Nanobody mutations at a helix-and-strand surface of a bacterial acylphosphatase

The binder, a nanobody, covers a surface of bacterial acylphosphatase where a helix lies beside β-strands, presenting a mixture of nonpolar and acidic side chains. All structures here are model-generated, and all effects on binding are predicted from them rather than measured.

Target sequence: MPIARFHIEGRVQGVGFRAATRAAAMRIGLVGYAMNRADGSVEVLACGSEAALAELHDWLTIGPALAQVDRVCVSEAPDAVVSNANFEIHRGRDS

Starting nanobody sequence: QVQLQESGGGLVQPGGSLRLSCAASGTTISGNWMGWYRQAPGKERELVASIMSSSFIYYAESVEGRFTISRDNVKNTLYLQMNSLKPEDTAMYYCRDFNTNSWGQGTQVTVSS

Predicted starting complex, target first:
């Protein structure tokens, strides 16, 4: 199963972004996580089909109503470990 | 400014072939997640094929085995080789760069029945 990492910039913390992303990912059928980063961005790691990842990308460019998404960067994460069958909200990390 | 310009569309008979090109400027597409979408009249835009690397390639079921996505990093150009074309492939075809969230203006493919 392919794995992609998304880096979302904009007004994306404190607006329910991680929770809304989890809901979208569960609806699409993706596992992974959403995590706030110290620089104000959100990191999303998602594992699933390429079609599902493209659907998630479309949603991430918009986000929840209170968010203002300026940019979504995406990269492969073939070596990332996805050890659960769920989509989680993670505690932020240092940038 | 990122610009994506599609070309290579046209009128073709069923069973024919076309190669679409998407020339990019303002960004380097090497390593980017690139895709081809299509939209037929009255239908939603659908992802047809995408590529991020040689191990991250997608084709819609309706085109698998007939279409091939590729890119030329020297020319900074994305391609879609379309073989064994069917009337159902008639649509406006769009190039997308997911990393920059950029779209081309589209190129029309018409497969006459």
């Amino acid at each position: 199963m392919p794995i992609a990492r998304f880096h979302i910039e904009g007004r994306v913390q404190g607006v329910g972004f991680r929770a809304a992303t989890r809901a979208a990912a569960m609806r699409i059928g993706l596992v992974g996580y959403a995590m706030n980063r110290a620089d104000g961005s959100v990191e999303v790691l998602a594992c699933g089909s390429e079609a599902a990842l493209a659907e998630l990308h479309d949603w991430l460019t918009i986000g929840p109503a209170l968010a203002q998404v300026d940019r979504v960067c995406v990269s492969e994460a073939p070596d990332a470990v996805v050890s659960n069958a769920n989509f989680e909200i993670h505690r932020g990390r240092d940038s | 400014q990122v610009q994506l310009q599609e070309s290579g569309g046209g009128l073709v008979q069923p069973g024919g072939s076309l190669r679409l090109s998407c020339a990019a400027s303002g960004t380097t597409i090497s390593g980017n997640w690139m895709g081809w979408y299509r939209q037929a009249p009255g239908k939603e835009r659908e992802l047809v094929a995408s590529i991020m690397s040689s191990s991250f390639i997608y084709y819609a079921e309706s085109v698998e085995g007939r279409f091939t996505i590729s890119r030329d990093n020297v020319k900074n150009t994305l391609y879609l080789q379309m073989n064994s074309l069917k009337p159902e492939d008639t649509a406006m075809y769009y190039c997308r760069d997911f990393n920059t969230n950029s779209w081309g203006q589209g190129t029309q493919v018409t497969v006459s029945s």

Residues are numbered sequentially along each chain, without an antibody numbering scheme. Each design mutates the binder and is compared with the parent sequence, meaning the best one so far.

Design 1. S55P replaces a CDR2 serine that only grazes target Glu76. Predicted affinity decreases sharply. Pro55 makes no lasting contact, and the packing around it changes: binder Trp33, Met52 and Phe56 lose target Phe6, Ser75 and Leu53, respectively, although new contacts form elsewhere. Proline restricts the backbone and may distort the loop that positions its neighbours.

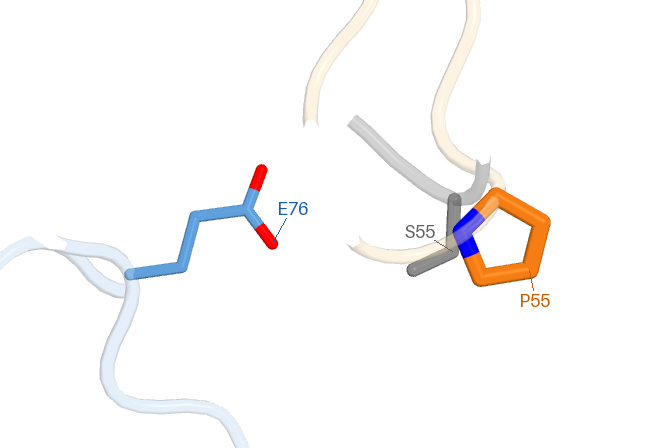
S55P near target Glu76, with the old side chain in gray, the new one in orange and target residues in blue. The close-ups each come from a single predicted structure, whose polar contacts are dashed; the text goes by what most predictions agree on, which may be fewer bonds.

Design 2. F56A/Y58F/F98V changes three aromatic residues. In CDR2, Phe56 packs against target Pro2, Glu50, Leu53 and Glu76, and Tyr58 against target Glu50 and Ala51. In CDR3, Phe98 rests on target Ala54 and His57, with a backbone hydrogen bond to the latter. The combination is predicted to destabilize the complex greatly, and no reliable binding pose emerges. Removing two rings probably costs substantial packing.

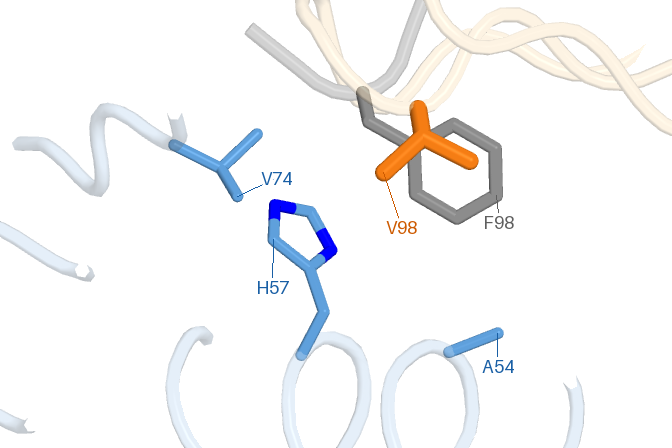
F98V with target Ala54, His57 and Val74.

Design 3. F56L/Y58E/R96N alters the same CDR2 pair along with CDR3 Arg96, which hydrogen-bonds to target His57 and forms a salt bridge with target Asp58. A large decrease in predicted affinity follows, with the binder's placement uncertain. Glu58 would bring negative charge toward target Glu50, and Asn96 cannot form the salt bridge, but these effects are not separated.

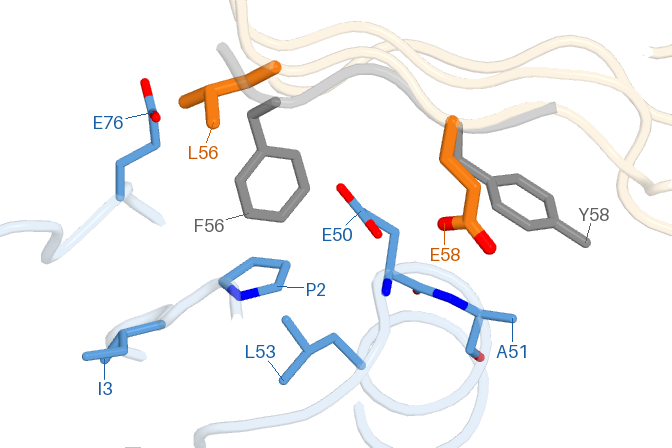
F56L/Y58E laid onto the parent's pose, near target Pro2, Glu50, Ala51, Leu53 and Glu76.

Design 4. M52L/F98W/T100S combines changes at CDR2 Met52, which lies against target Ser75 and Glu76, at Phe98 on the target helix, and at CDR3 Thr100, which has no consistent contact. Predicted affinity decreases steeply, and the model cannot dock the binder with confidence. Branched leucine or bulky tryptophan may fit poorly where methionine and phenylalanine sit.

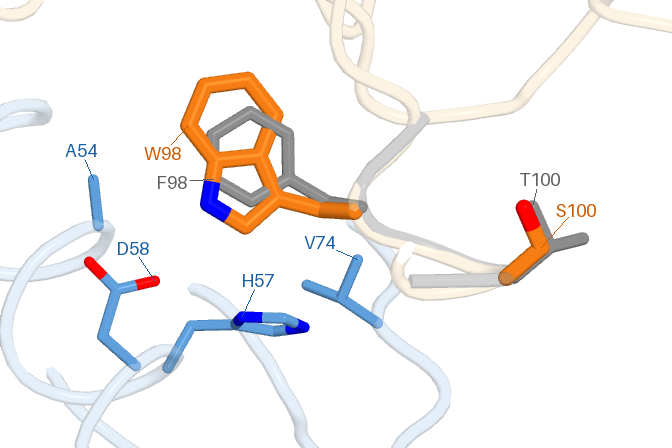
F98W/T100S with target Ala54, His57, Asp58 and Val74.

Design 5. F98V alone replaces the ring lying against target Ala54 and His57. It is predicted to destabilize the complex severely, leaving no dependable pose. Valine is nonpolar but short, and probably cannot cover the same stretch of helix. This mutation could by itself account for the result of design 2.

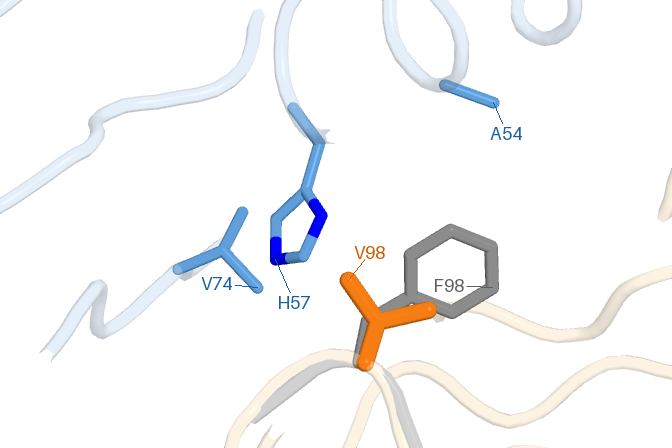
F98V laid onto the parent's pose, with target Ala54, His57 and Val74.

Design 6. W33T removes the CDR1 tryptophan that touches target Phe6, Leu53, Ala54, His57 and Val74. Predicted affinity decreases greatly, and the binding geometry is unresolved. The broad indole ring spans helix and strand, a largely nonpolar area that a small, polar threonine is unlikely to fill.

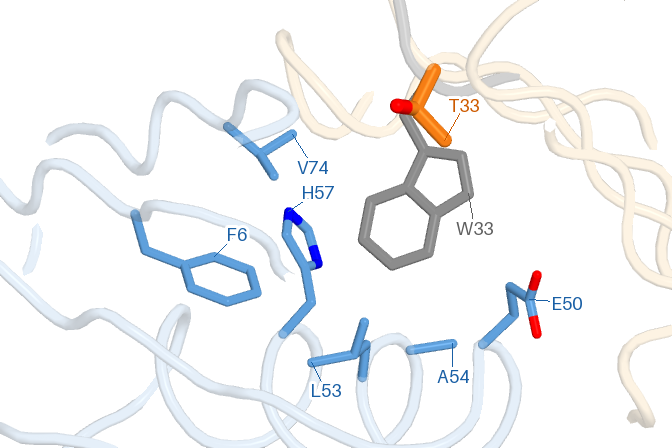
W33T laid onto the parent's pose, among target Phe6, Leu53, Ala54, His57 and Val74.

Design 7. T28I/M52L/F98W changes CDR1 Thr28, which has no regular target contact, together with Met52 at the target strand and Phe98 at the target helix. The design is predicted to destabilize the complex strongly and yields no trustworthy pose. It shares M52L/F98W with design 4, which points to that pair without showing which member is responsible.

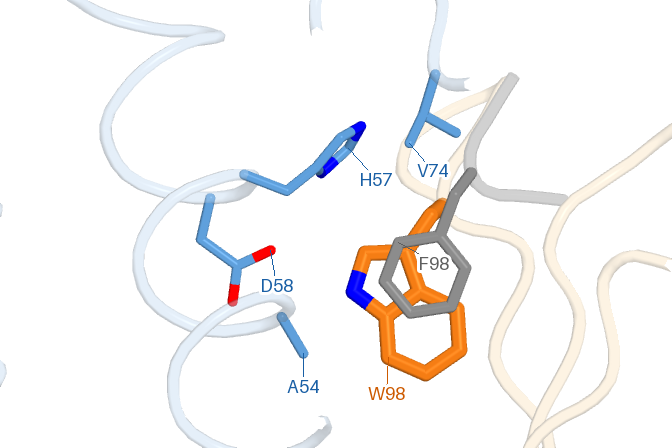
F98W beside target Ala54, His57, Asp58 and Val74.

Design 8. Y58Q replaces the CDR2 ring resting on target Glu50 and Ala51. Predicted affinity decreases. Gln58 still reaches both residues, so the difference probably lies in the quality of packing: a flexible, polar side chain offers the helix less flat surface than tyrosine does.

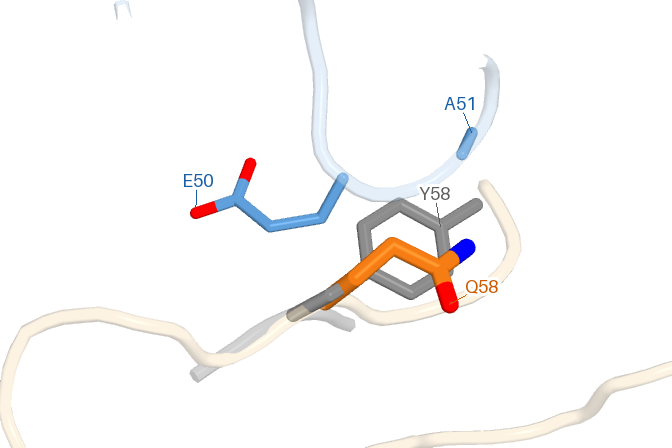
Y58Q with target Glu50 and Ala51.

Design 9. N101Y enlarges a CDR3 residue that only brushes target His57 and Thr61. The result is a large decrease in predicted affinity. Tyr101 instead packs against target Arg71 on the strand. That new contact does not explain the loss, though accommodating the ring may disturb CDR3.

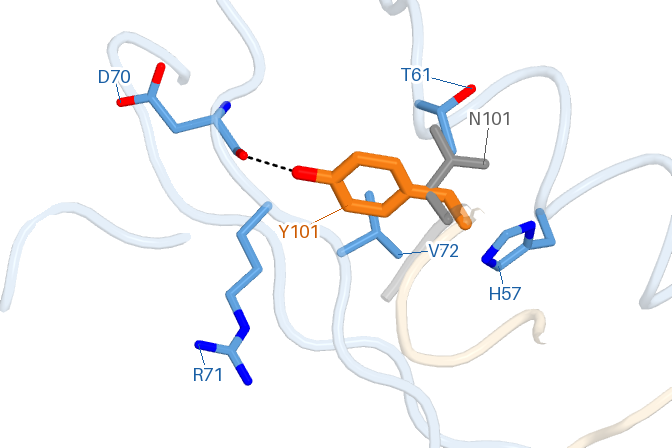
N101Y with target His57, Thr61, Asp70, Arg71 and Val72.

Design 10. F98I puts isoleucine in place of the phenylalanine on target Ala54 and His57. This is predicted to destabilize the complex markedly, and no convincing pose is found. Isoleucine is larger than valine, but both branch close to the backbone and lack a flat face, suggesting that shape matters here as well as hydrophobicity.

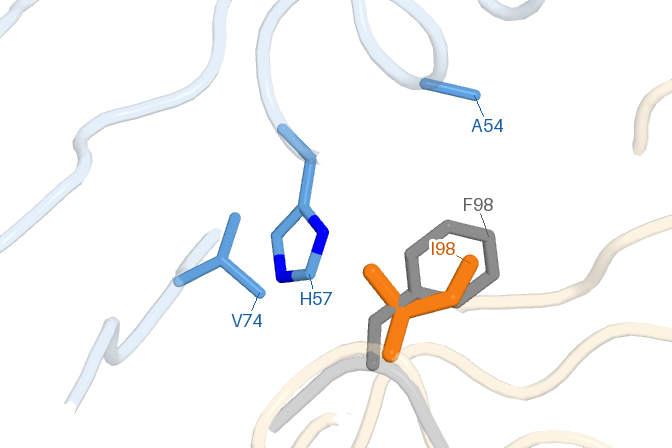
F98I laid onto the parent's pose, beside target Ala54, His57 and Val74.

Design 11. N99I replaces a CDR3 asparagine that hydrogen-bonds to the backbone of target Val74. Predicted affinity decreases sharply, with no well-defined pose. An isoleucine side chain cannot make that bond, so the target strand probably loses a polar partner that helps locate the loop.

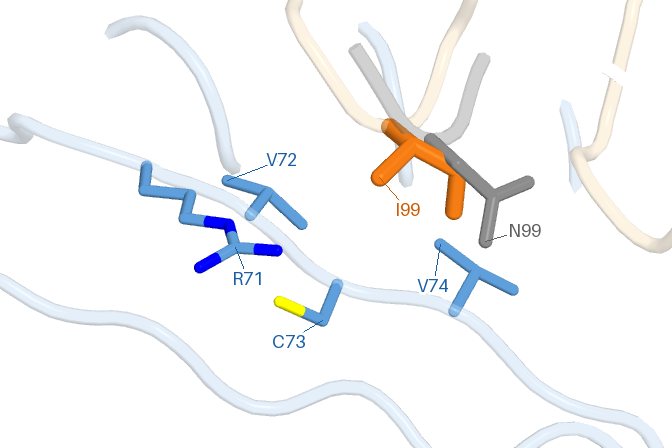
N99I with target Arg71, Val72, Cys73 and Val74.

Design 12. F56Y/F98Y/N101D adds hydroxyl groups to Phe56, near target Glu50 and Leu53, and Phe98, on target Ala54 and His57. It also charges Asn101, which lightly touches target His57 and Thr61. Together these are predicted to destabilize the complex greatly, and the binder's position is left in doubt. Crowded hydroxyls or another negative charge near an acidic surface could each contribute.

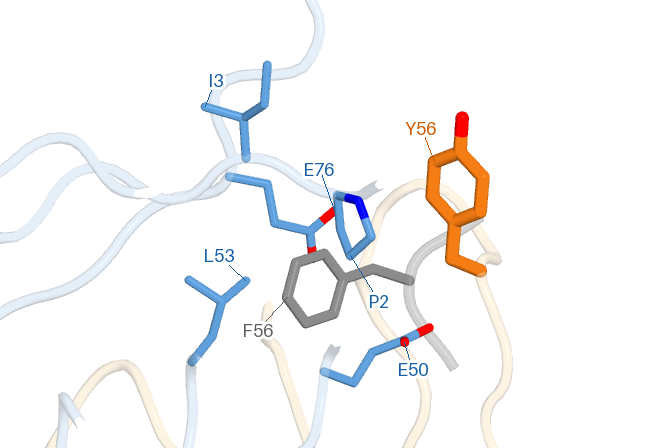
F56Y with target Pro2, Ile3, Glu50, Leu53 and Glu76.

Design 13. I57L exchanges isomers at a CDR2 position in marginal contact with target Glu50. Predicted affinity increases, and this design becomes the parent sequence. Leu57 is just as peripheral, so the contacts do not explain the gain. Moving the branch away from the backbone may help CDR2 settle.

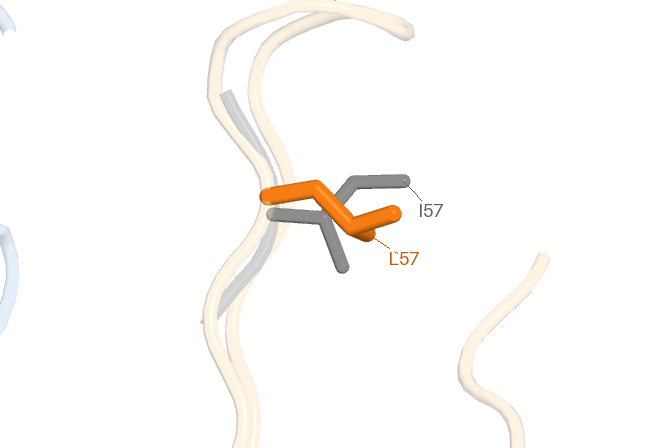
I57L, with no target residue close enough to be drawn.

Design 14. S55G/F98L/N101Q, made with Leu57 in place, changes Ser55 at the fringe of target Glu76, Phe98 on target Ala54 and His57, and Asn101 near target His57 and Thr61. Predicted affinity decreases steeply, and no credible pose results. Loss of the ring at binder position 98 is a plausible cause, given designs 5 and 10, but is not isolated here.

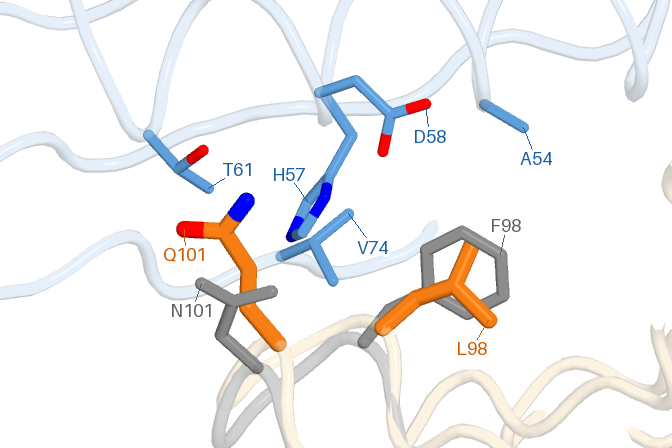
F98L/N101Q laid onto the parent's pose, near target Ala54, His57, Asp58, Thr61 and Val74.

Design 15. W33Y substitutes another aromatic residue for the tryptophan that, in this parent, contacts target Phe6, Leu53, Ala54 and Val74. The mutation is predicted to destabilize the complex severely, and the model settles on no clear pose. Tyrosine's smaller ring probably covers too little of this nonpolar patch.

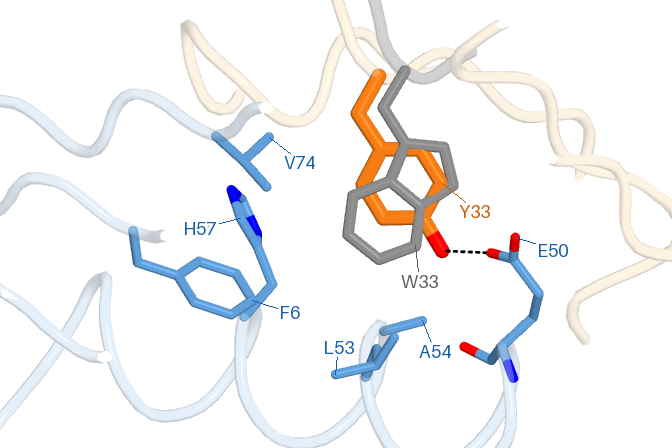
W33Y among target Phe6, Leu53, Ala54, His57 and Val74.

Design 16. L57K/Y58R/N99I changes Leu57, which skims target Glu50, Tyr58 on target Glu50 and Ala51, and Asn99, bonded to the target Val74 backbone. Predicted affinity decreases greatly. In a shifted pose, Arg58 forms salt bridges with target Glu50 and Glu76 and touches target Pro2, while Lys57 has no persistent partner. Ile99 moves to target Ala54, and binder Trp33 loses target Phe6 and Val74. Charge pairing apparently cannot offset the lost hydrogen bond and packing.

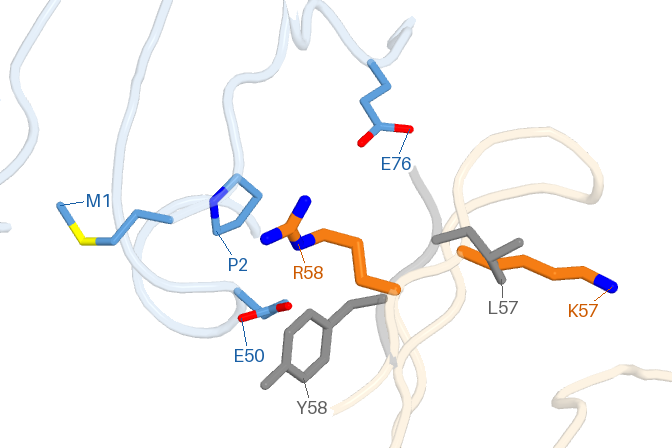
L57K/Y58R with the parent laid onto the new pose, near target Met1, Pro2, Glu50 and Glu76.

Design 17. S53E/F56H/R96F replaces CDR2 Ser53, hydrogen-bonded to target Glu76; Phe56, packed against target Pro2, Glu50, Leu53 and Glu76; and Arg96, paired with target His57 and Asp58. The combination is predicted to stabilize the complex and is carried forward as the parent sequence.

The pose shifts. Glu53 lies along target Ser75 and Glu76, making backbone-mediated hydrogen bonds with the latter despite their like charges. His56 packs against and hydrogen-bonds to target Glu50, Phe96 rests on target His57, and framework Tyr37 gains a hydrogen bond to that histidine. Binder Trp33 trades target Phe6 and Ala54 for Ala4 and Ser75. The new arrangement presumably outweighs the lost salt bridge, but no single mutation can be credited.

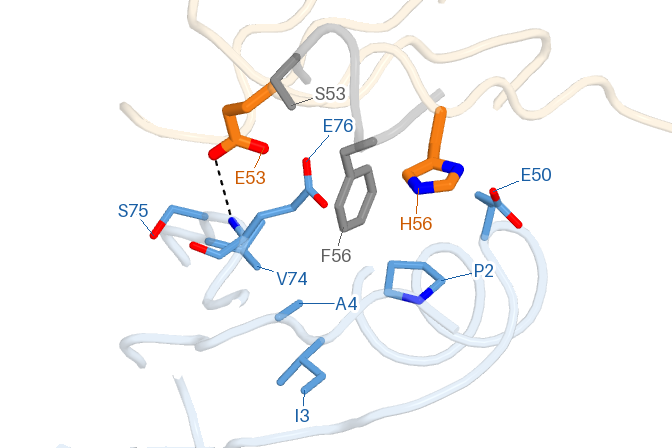
S53E/F56H with target Pro2, Ala4, Glu50, Val74, Ser75 and Glu76.

Design 18. W33F shrinks the ring that now lies on target Ala4, Val74 and Ser75. Predicted affinity decreases sharply, and the pose becomes uncertain. Phenylalanine keeps the nonpolar, aromatic character, so the result suggests, as with threonine and tyrosine, that the indole's size and shape matter.

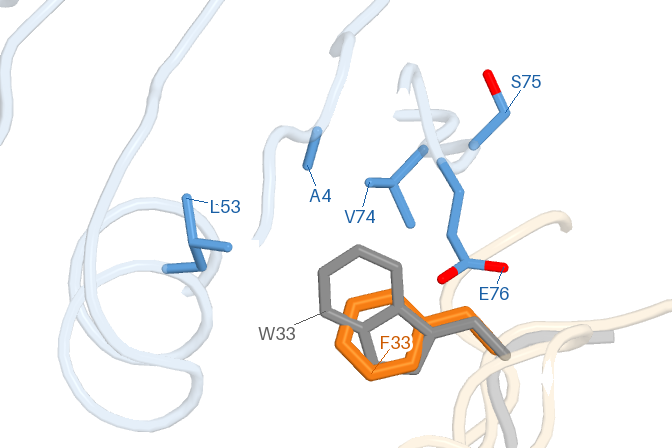
W33F with target Ala4, Leu53, Val74, Ser75 and Glu76.

The best overall is design 17, which carries S53E/F56H/I57L/R96F. Its predicted affinity is far higher than that of the starting nanobody, and its interface is modelled with confidence.

Final nanobody sequence: QVQLQESGGGLVQPGGSLRLSCAASGTTISGNWMGWYRQAPGKERELVASIMESSHLYYAESVEGRFTISRDNVKNTLYLQMNSLKPEDTAMYYCFDFNTNSWGQGTQVTVSS

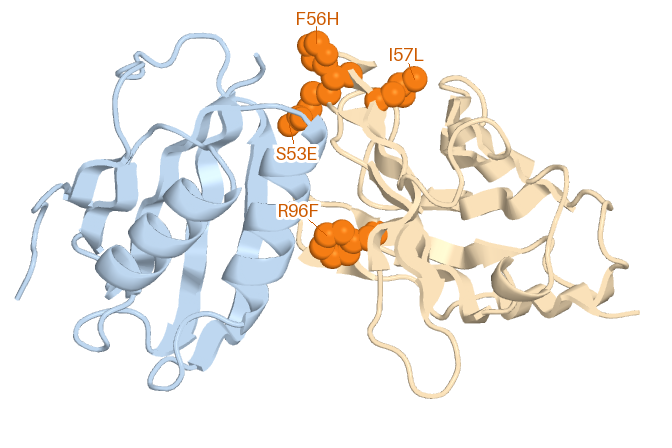
The final complex, with the target in pale blue, the binder in pale orange and side chains that differ from the start as orange spheres.

Against this target, the predictions favor broad rings on the nonpolar surface and hydrogen bonds along the strand. The clearest preferences are binder Trp33 over target Ala4, Val74 and Ser75; binder Phe98 against target His57 and Val74; and binder Asn99 bonded to the target Val74 backbone. In the final model, the main chain of binder Phe98 also bonds to that of target Val74, while binder Thr100 and Asn101 engage target Arg71.

On the helix, binder Tyr58 is preferred to glutamine over target Glu50 and Ala51. Binder Glu53, His56 and Phe96 are favored as a set, meeting target Glu76, Glu50 and His57, respectively, with support from binder Tyr37 and Ser54. At peripheral binder position 57, leucine is preferred to isoleucine.

The predictions argue against smaller side chains at binder position 33, β-branched ones at 98, isoleucine at 99, proline at 55 and tyrosine at 101. Charge alone is a poor guide: adding salt bridges to the target's acidic residues does not ensure higher predicted affinity when packing and strand hydrogen bonds are lost.